# Editing a nanobody against a YbjN domain-containing protein: positions 29 to 100

The target is a YbjN domain-containing protein from Streptomyces, and the binder is a nanobody. Both are numbered sequentially along the chain shown, so the binder's numbers need not match antibody schemes.

Target sequence: MRACPGRRPREVATSATTRFEALLRDYQTPEVVEGVLAVLRVWEGQDGHHVYGKGNETSCFPTMEVGGPSESRAVWQIAIYPVSGTVEVVFQHLKRRPPFDDEPLRRALMDRFNTVDGIDLAEAKLDLRPSFPLEAFAGHGEDIRAVLEWFVHEVALAEARRPFDEDSVQAAF

Starting binder: EVQLVESGGGVVQPGGSLRLSCVASRITIELLYIAWYRQTPGNQRDWLATIATGNIKEYADSVKGRFTVSRDNAKNTVYLQMNSLRPEDTALYYCRDILRNYWGQGTLVTVSS

A model of the two together, with the target as the first chain:
Amino acid sequence: MRACPGRRPREVATSATTRFEALLRDYQTPEVVEGVLAVLRVWEGQDGHHVYGKGNETSCFPTMEVGGPSESRAVWQIAIYPVSGTVEVVFQHLKRRPPFDDEPLRRALMDRFNTVDGIDLAEAKLDLRPSFPLEAFAGHGEDIRAVLEWFVHEVALAEARRPFDEDSVQAAF
Amino acid sequence: EVQLVESGGGVVQPGGSLRLSCVASRITIELLYIAWYRQTPGNQRDWLATIATGNIKEYADSVKGRFTVSRDNAKNTVYLQMNSLRPEDTALYYCRDILRNYWGQGTLVTVSS
Repeated sequence: MRACPGRRPREVATSATTRFEALLRDYQTPEVVEGVLAVLRVWEGQDGHHVYGKGNETSCFPTMEVGGPSESRAVWQIAIYPVSGTVEVVFQHLKRRPPFDDEPLRRALMDRFNTVDGIDLAEAKLDLRPSFPLEAFAGHGEDIRAVLEWFVHEVALAEARRPFDEDSVQAAF
Repeated sequence: EVQLVESGGGVVQPGGSLRLSCVASRITIELLYIAWYRQTPGNQRDWLATIATGNIKEYADSVKGRFTVSRDNAKNTVYLQMNSLRPEDTALYYCRDILRNYWGQGTLVTVSS
């Protein structure tokens, strides 16, 4: 780990994206930085965006909006921590909302991550926030992108099958 | 904002075929999750098929084997090929951008002798 001596905070205030990238470069190897940013750029190219945490690490959540402007909700599956060099899979959050409130589907997501070299999420943490090394994320970008795409596909399929209901309860989210 | 326009509906005899088109504007269709639905009077819209990024496709059991969804990125168009049509396939057909929840206006398919 290495802080960048003499860096002035004034540039940190310009955007959360700039701060995330600066922290990533300060704490991770150039190879990890390039691997992470490559995955994030492909995500943006597929109409995704990034949400950043307010904590000290400025975590990154690759995110996709689902639904129309009045019914939109954000979906995400991972949190990237640039300082500690870890990626969390947020099963604890996923468990509380369709479609990943379905345990077999949550298990399928875990299994797909576990096919990636260097990722070994424990089954006991299927309802928690297990983590894996950022090196595995950065070093296996195509495999990671495939898991992220599969996640979005399952969210989209669940939304596609969701019944329209004249009761206002269903229209919200 | 995404705009979707369906076309290709019409009258066809049982056993016939039709190809529906869903043309997108203001966004590249390659980036979209597009689904087809149909609706008969007094009923909810029924999901039929989805085409996702990477040309991953899924079908409702009621149409599997008869309907095929496909995408032509050069024309910014998704197709629904409907074969072996039956009178119960008579409906308004819609395409939808699933993630943004935008719908086309619909195209009518009538299957009758």

Every structure and outcome below is computed, not measured: a model placed the chains together, and its scoring of the interface stands in for binding.

The modelled site joins helices to loops. Target residues V152, A156, L157 and A160 offer small or greasy helix surface, with acidic E149 and E159 and basic R161 close by. The loops contribute D47 and the stretch from M64 to P69. In the starting binder, Y33 lay against the helix at V152, H153 and A156. R96 formed a salt bridge with E159, and R100 formed one with D47. L99 and I98 filled the ground between helix and loop, while framework residues Y37, Q44, R45, W47 and W103 met A160, R161 and F164. This binder was the first template.

## Y33Q + I98N

Binder Y33 touched V152, H153 and A156 on the target, and I98 touched A156, E159 and A160. Both edits put a polar amide in place of a largely hydrophobic side chain.

The variant underperformed the template in silico, and the template stayed. The binder shifted in the model. Q33 hydrogen-bonded to the backbone of H153 and L157, and N98 kept only a backbone-to-backbone bond with G67. R96 lost its salt bridge with E159. Polar groups probably suit this greasy helix surface less well, though the pair cannot be separated.

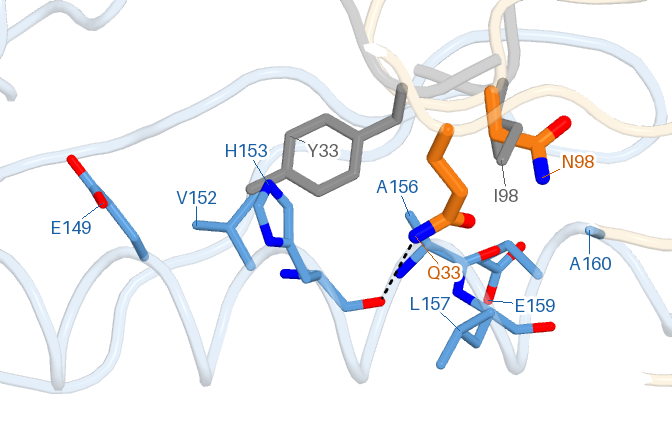
Y33Q and I98N near target residues V152, H153, A156 and E159, with the old side chains gray, the new ones orange and the target's residues blue. These views use one predicted model apiece and draw its polar contacts as dashes; only those that persist from model to model count as bonds in the text.

## L31H + L99T

L31 rested on target Q46. L99 reached M64, V66 and A156, and its backbone bonded with that of G67.

Predicted affinity was far lower, so neither edit was kept. H31 had no lasting contact, and T99 made only light contact with E65, V66, G67 and A156. Threonine is smaller and less greasy than leucine, which may be why it left this pocket poorly filled; the share owed to H31 is unknown.

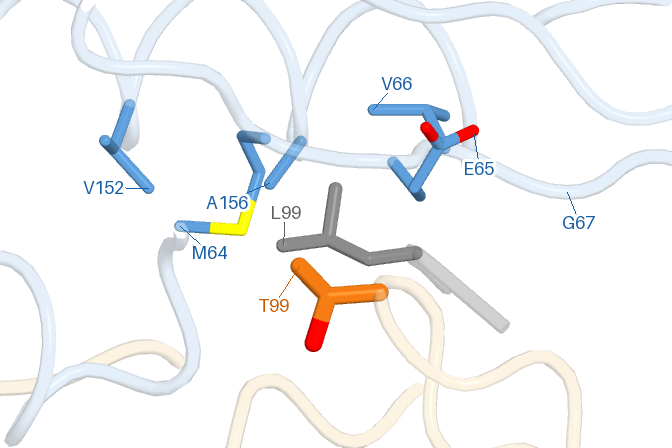
L99T beside target residues M64, V66, G67 and A156.

## A52V + E58D

A52 sat lightly near target H153, and E58 lay against L157. One edit enlarged a small hydrophobic side chain; the other shortened an acid while keeping its charge.

This variant outperformed the template in silico and became the new one, carrying V52 and D58. V52 rested more firmly on H153. D58 kept L157 and gained a salt bridge with R161, while T53 picked up a hydrogen bond to H153. L99 gave up M64 and A156. An acid facing R161 is a plausible source of the gain, but V52 may have contributed as well.

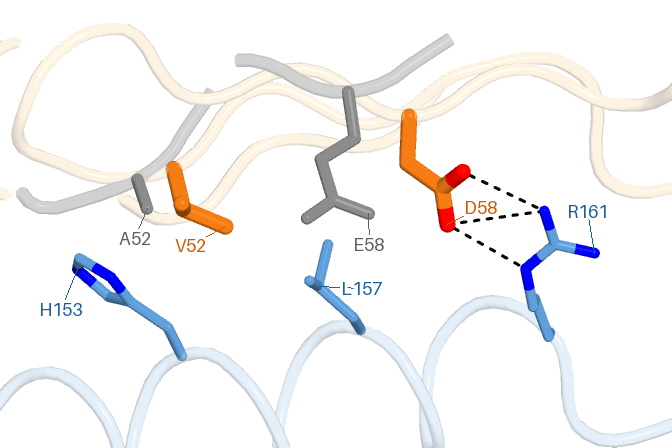
A52V and E58D near target residues H153, L157 and R161.

## Y33F + R96G

Y33 still lay on V152, H153 and A156. R96 paired with target E159, with the like-charged R162 also close. The edits removed a hydroxyl at 33 and the whole side chain at 96.

The variant fell far below the template in silico and was dropped. F33 kept all of tyrosine's contacts, whereas G96 had none. Losing the positive charge opposite E159 is the likelier cause, although this pair alone does not prove it.

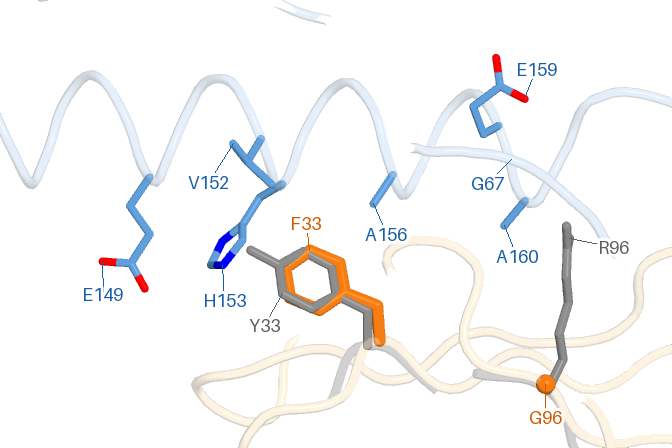
Y33F and R96G near target residues V152, H153, A156 and E159.

## I29E + D58E

I29 had no steady contact with the target. D58 touched L157 and formed the salt bridge with R161.

Predicted affinity was about level, and the template kept I29 and D58. E29 also stayed clear of the target, while E58 held both L157 and the salt bridge. Either acid can apparently answer R161, which fits the near-tie.

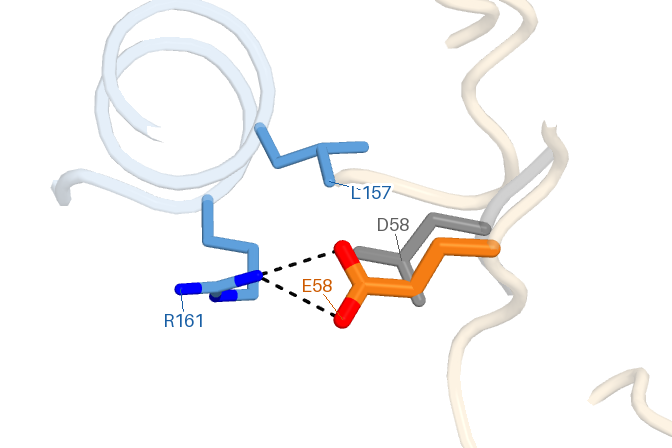
D58E beside target residues L157 and R161.

## I98K + L99Y

I98 touched A156, E159 and A160 and shared a backbone bond with G67. L99 touched V66, with backbone bonds to G67 and G68. The edits brought in a positive charge and a larger aromatic ring.

The variant underperformed by a wide margin in silico, leaving the template unchanged. The model found no placement it could trust, so there are no dependable new contacts to explain the drop or to divide it between the edits.

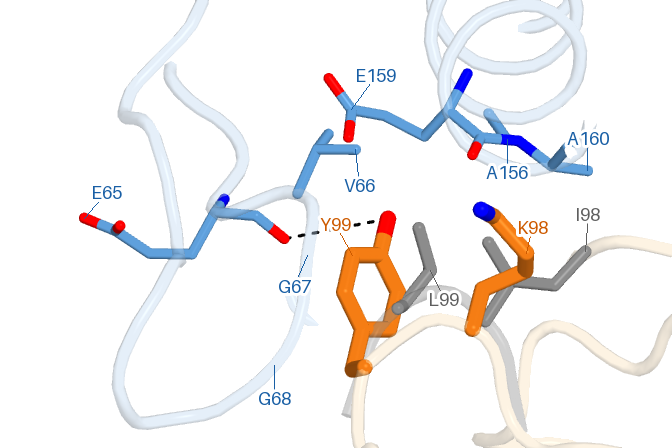
I98K and L99Y near target residues V66, G67, A156 and E159.

## Y33L + R96T

Here the aromatic ring on V152, H153 and A156 gave way to a branched aliphatic chain, and the arginine paired with E159 became a short, neutral threonine.

Predicted affinity was much lower, and the template held. Again no reliable pose emerged. Threonine cannot supply the charge that R96 offered E159, which may account for part of the loss; the effect of L33 remains unresolved.

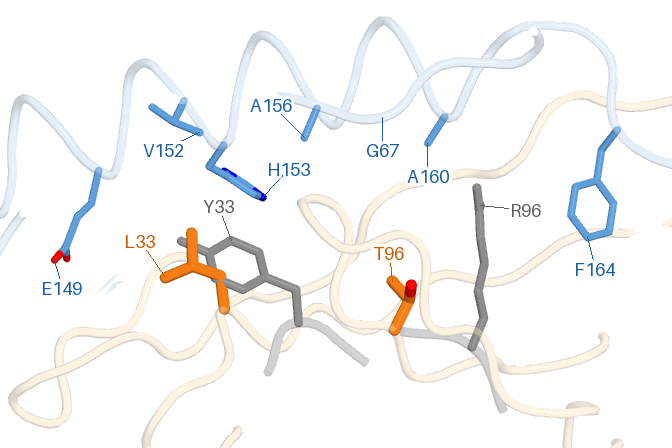
Y33L and R96T near target residues V152, H153, A156 and F164.

## G54K + L99F

G54 made no steady contact. L99 touched target V66 and kept its backbone bonds with G67 and G68.

The variant outperformed the template in silico, so K54 and F99 were carried forward. F99 spread over M64, V66, V152, V155 and A156 without giving up the backbone bonds. K54 still reached nothing steadily, and T53 lost its hydrogen bonds to E149 and H153. The broader greasy contact of phenylalanine probably helped, though K54 was not tested apart from it.

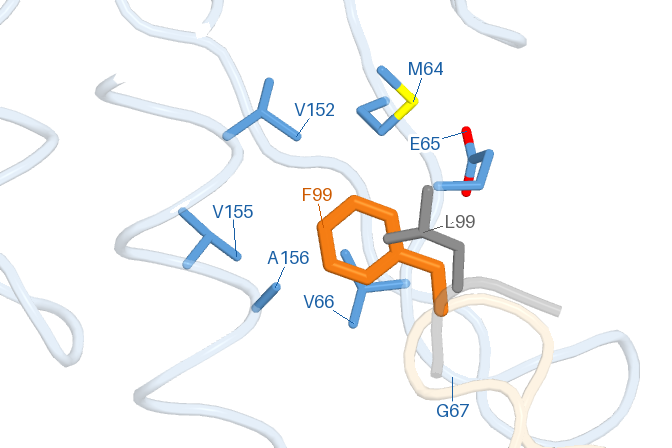
L99F among target residues M64, V66, V152, V155 and A156.

## F99N + R100K

F99 covered the hydrophobic patch just described, and R100 held its salt bridge with target D47. The edits replaced the ring with a small polar group and one positive side chain with another.

The variant underperformed in silico and was set aside. N99 retained only the backbone bonds with G67 and G68, while K100 preserved the salt bridge. That points toward the lost hydrophobic contact at 99, without ruling out a cost from lysine.

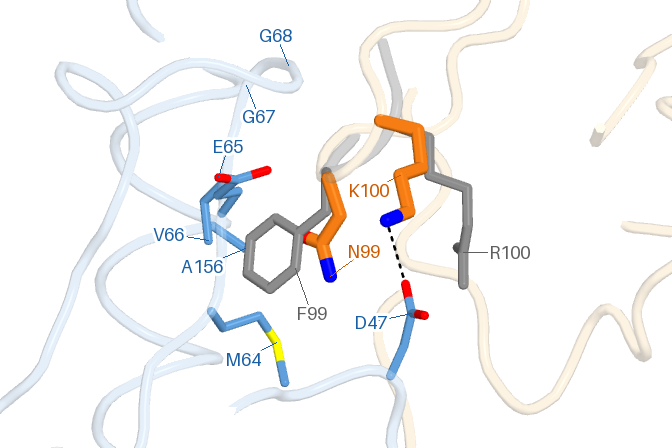
F99N and R100K near target residues D47, M64, V66 and G67.

## V52L + F99R

V52 touched target H153 and L157. F99 lay over M64, V66, V152, V155 and A156. One edit lengthened an aliphatic chain; the other exchanged an aromatic ring for a long positive one.

Predicted affinity was higher, and L52 and R99 joined the template. L52 kept the same neighbors. R99 left most of the greasy patch, touching D47 and M64 and hydrogen-bonding to the backbone of Q46 and D47, with its own backbone bonds intact. T53 bonded to E149 and H153 again, and K54 gained a salt bridge with E149. Arginine's positive charge suits acidic D47, a likely but unisolated part of the gain.

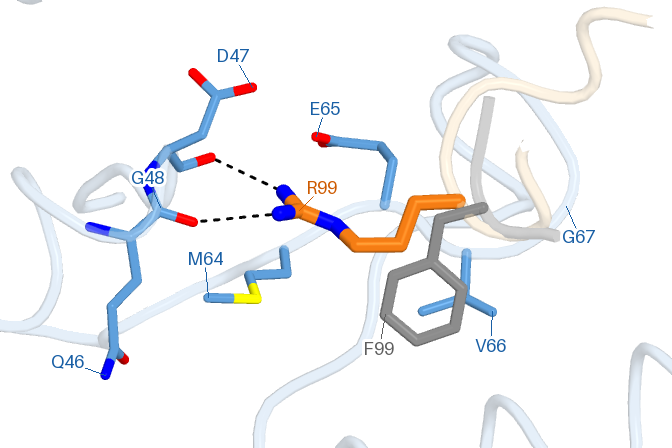
F99R beside target residues Q46, D47, M64 and V66.

## D58T + R99P

D58 paired with R161 and touched L157. R99 held D47, M64 and the backbone of Q46. Both edits removed a charge.

The variant did far worse in silico, and the template remained. T58 kept L157 but not the salt bridge, and P99 kept only backbone bonds with G67 and G68. The lost polar and charged contacts offer a reasonable explanation, but not a way to apportion blame.

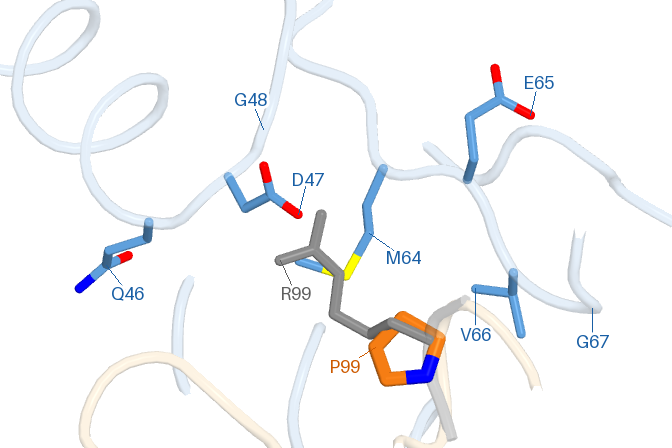
R99P beside target residues Q46, D47, M64 and G67.

## D58N + I98R

D58 again faced R161 and L157. I98 touched A156, E159 and A160 and bonded through its backbone with G67. Asparagine removed the acid's charge, while arginine put a long charged chain in place of isoleucine.

Predicted affinity was far lower, so the template did not change. With no dependable pose, the contacts cannot show which edit mattered more.

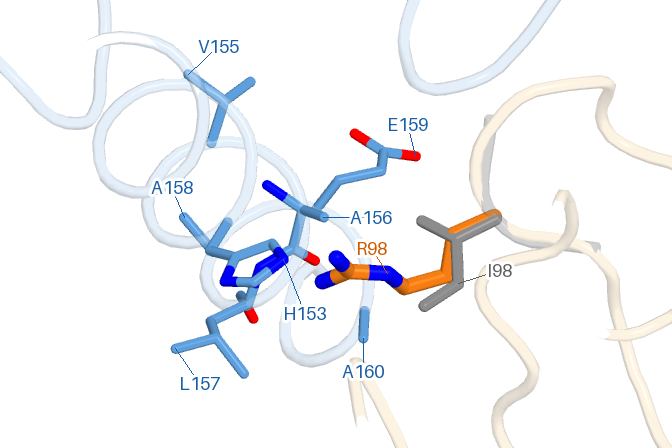
I98R, laid onto the earlier design's pose, near target residues A156, L157, E159 and A160.

## T53S + R99I

T53 hydrogen-bonded to target E149 and H153. R99 kept its contacts with D47, M64 and the backbone of Q46.

The variant underperformed the template in silico and was not adopted. S53 preserved both hydrogen bonds. I99 turned to M64 and V66, keeping a backbone bond with G67 but losing the one with G68. Isoleucine cannot replace arginine's polar contacts, a probable reason for the decline.

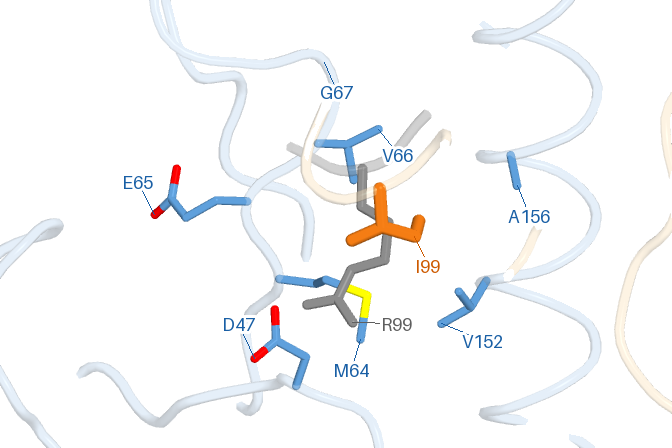
R99I near target residues D47, M64, V66 and G67.

## R99K + R100Y

R99 held the loop through Q46, D47 and M64, and R100 formed the salt bridge with D47. The edits kept a positive charge at 99 and removed the one at 100.

Predicted affinity was lower, and both arginines stayed. K99 still bonded to the backbone of Q46 and touched M64, but lost D47. Y100 touched D47 and hydrogen-bonded to it. A neutral tyrosine cannot form a salt bridge, which may explain some of the loss.

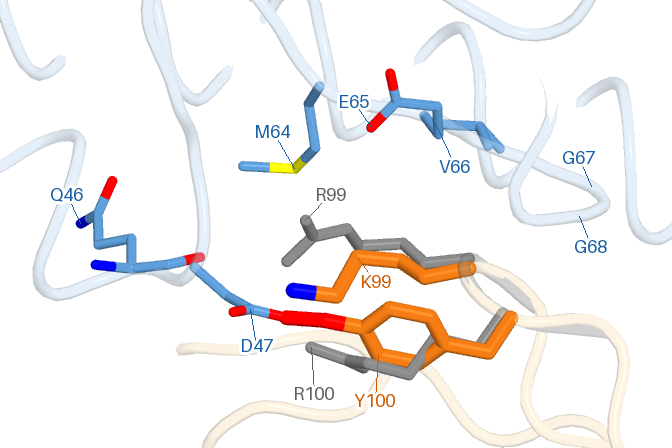
R99K and R100Y near target residues Q46, D47, M64 and G67.

## K54T + R96E

K54 formed a salt bridge with target E149, and R96 formed one with E159. The edits made the first position neutral and reversed the charge of the second.

The variant underperformed heavily in silico, and the template was retained. The binder took a different pose, in which T54 touched R145, A146 and E149 and hydrogen-bonded to E149. E96 found no steady contact. An acid at 96 would be expected to repel E159, though K54T may also have played a part.

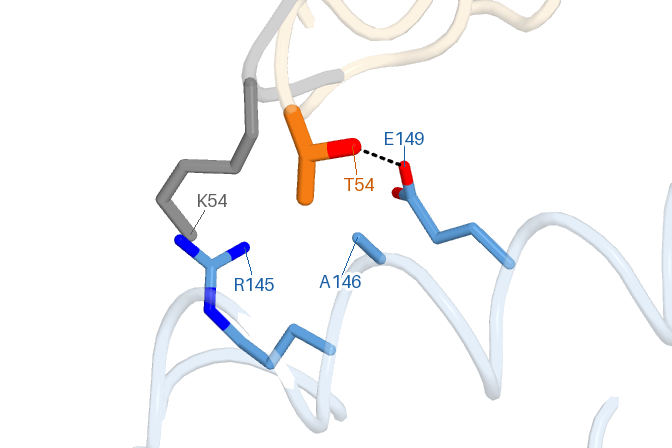
K54T near target residues R145, A146 and E149, with the old binder laid onto the new pose.

## Y33F + I34N

Y33 lay on V152, H153 and A156, while I34 had no steady contact with the target.

The variant matched the template in silico, and the template kept Y33 and I34. F33 held the same residues, and N34 remained out of contact. Tyrosine's hydroxyl therefore seems to matter little here, provided the ring remains.

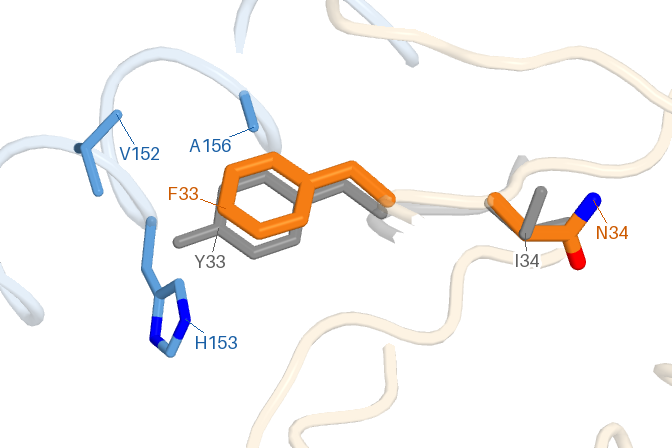
Y33F and I34N near target residues V152, H153 and A156.

## The final design: A52L + G54K + E58D + L99R

The best design overall was the template formed by V52L + F99R. Its predicted affinity was far higher than the starting binder's, and its modelled interface was confident.

Final binder: EVQLVESGGGVVQPGGSLRLSCVASRITIELLYIAWYRQTPGNQRDWLATILTKNIKDYADSVKGRFTVSRDNAKNTVYLQMNSLRPEDTALYYCRDIRRNYWGQGTLVTVSS

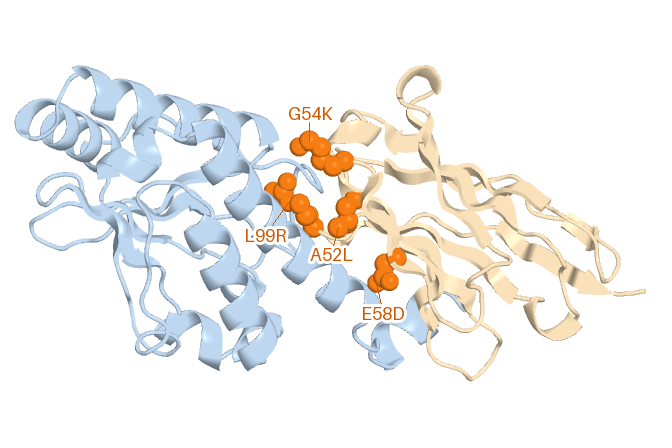
The whole final complex, with the target pale blue, the binder pale orange and the side chains that differ from the start as orange spheres.

## What this target wants from a binder

The predictions favor an aromatic ring at binder position 33 against V152, H153 and A156; phenylalanine served about as well as tyrosine. They also favor arginine at 96, facing E159. Every variant with glycine, threonine or glutamate there fell far behind, though always alongside another edit.

At 58, an acid suits R161 and L157. Aspartate and glutamate performed alike, while the neutral replacements came in variants that did far worse. At 98, isoleucine is the safer choice beside A156 and A160, since asparagine, lysine and arginine all appeared in losing pairs.

Position 99 accepts more than one chemistry. Phenylalanine covered the greasy patch, and arginine then reached the Q46 and D47 loop in a design that scored better still. Threonine, asparagine, proline, isoleucine and lysine all featured in weaker variants. At 100, a positive charge fits D47, with arginine the best-supported choice.

Leucine at 52 and lysine at 54 belong to the best design, near H153 and L157 and near E149 respectively, but their separate value is unproven. The main things to avoid are losing the charges that answer E159, R161 and D47, and placing polar or charged groups at 98.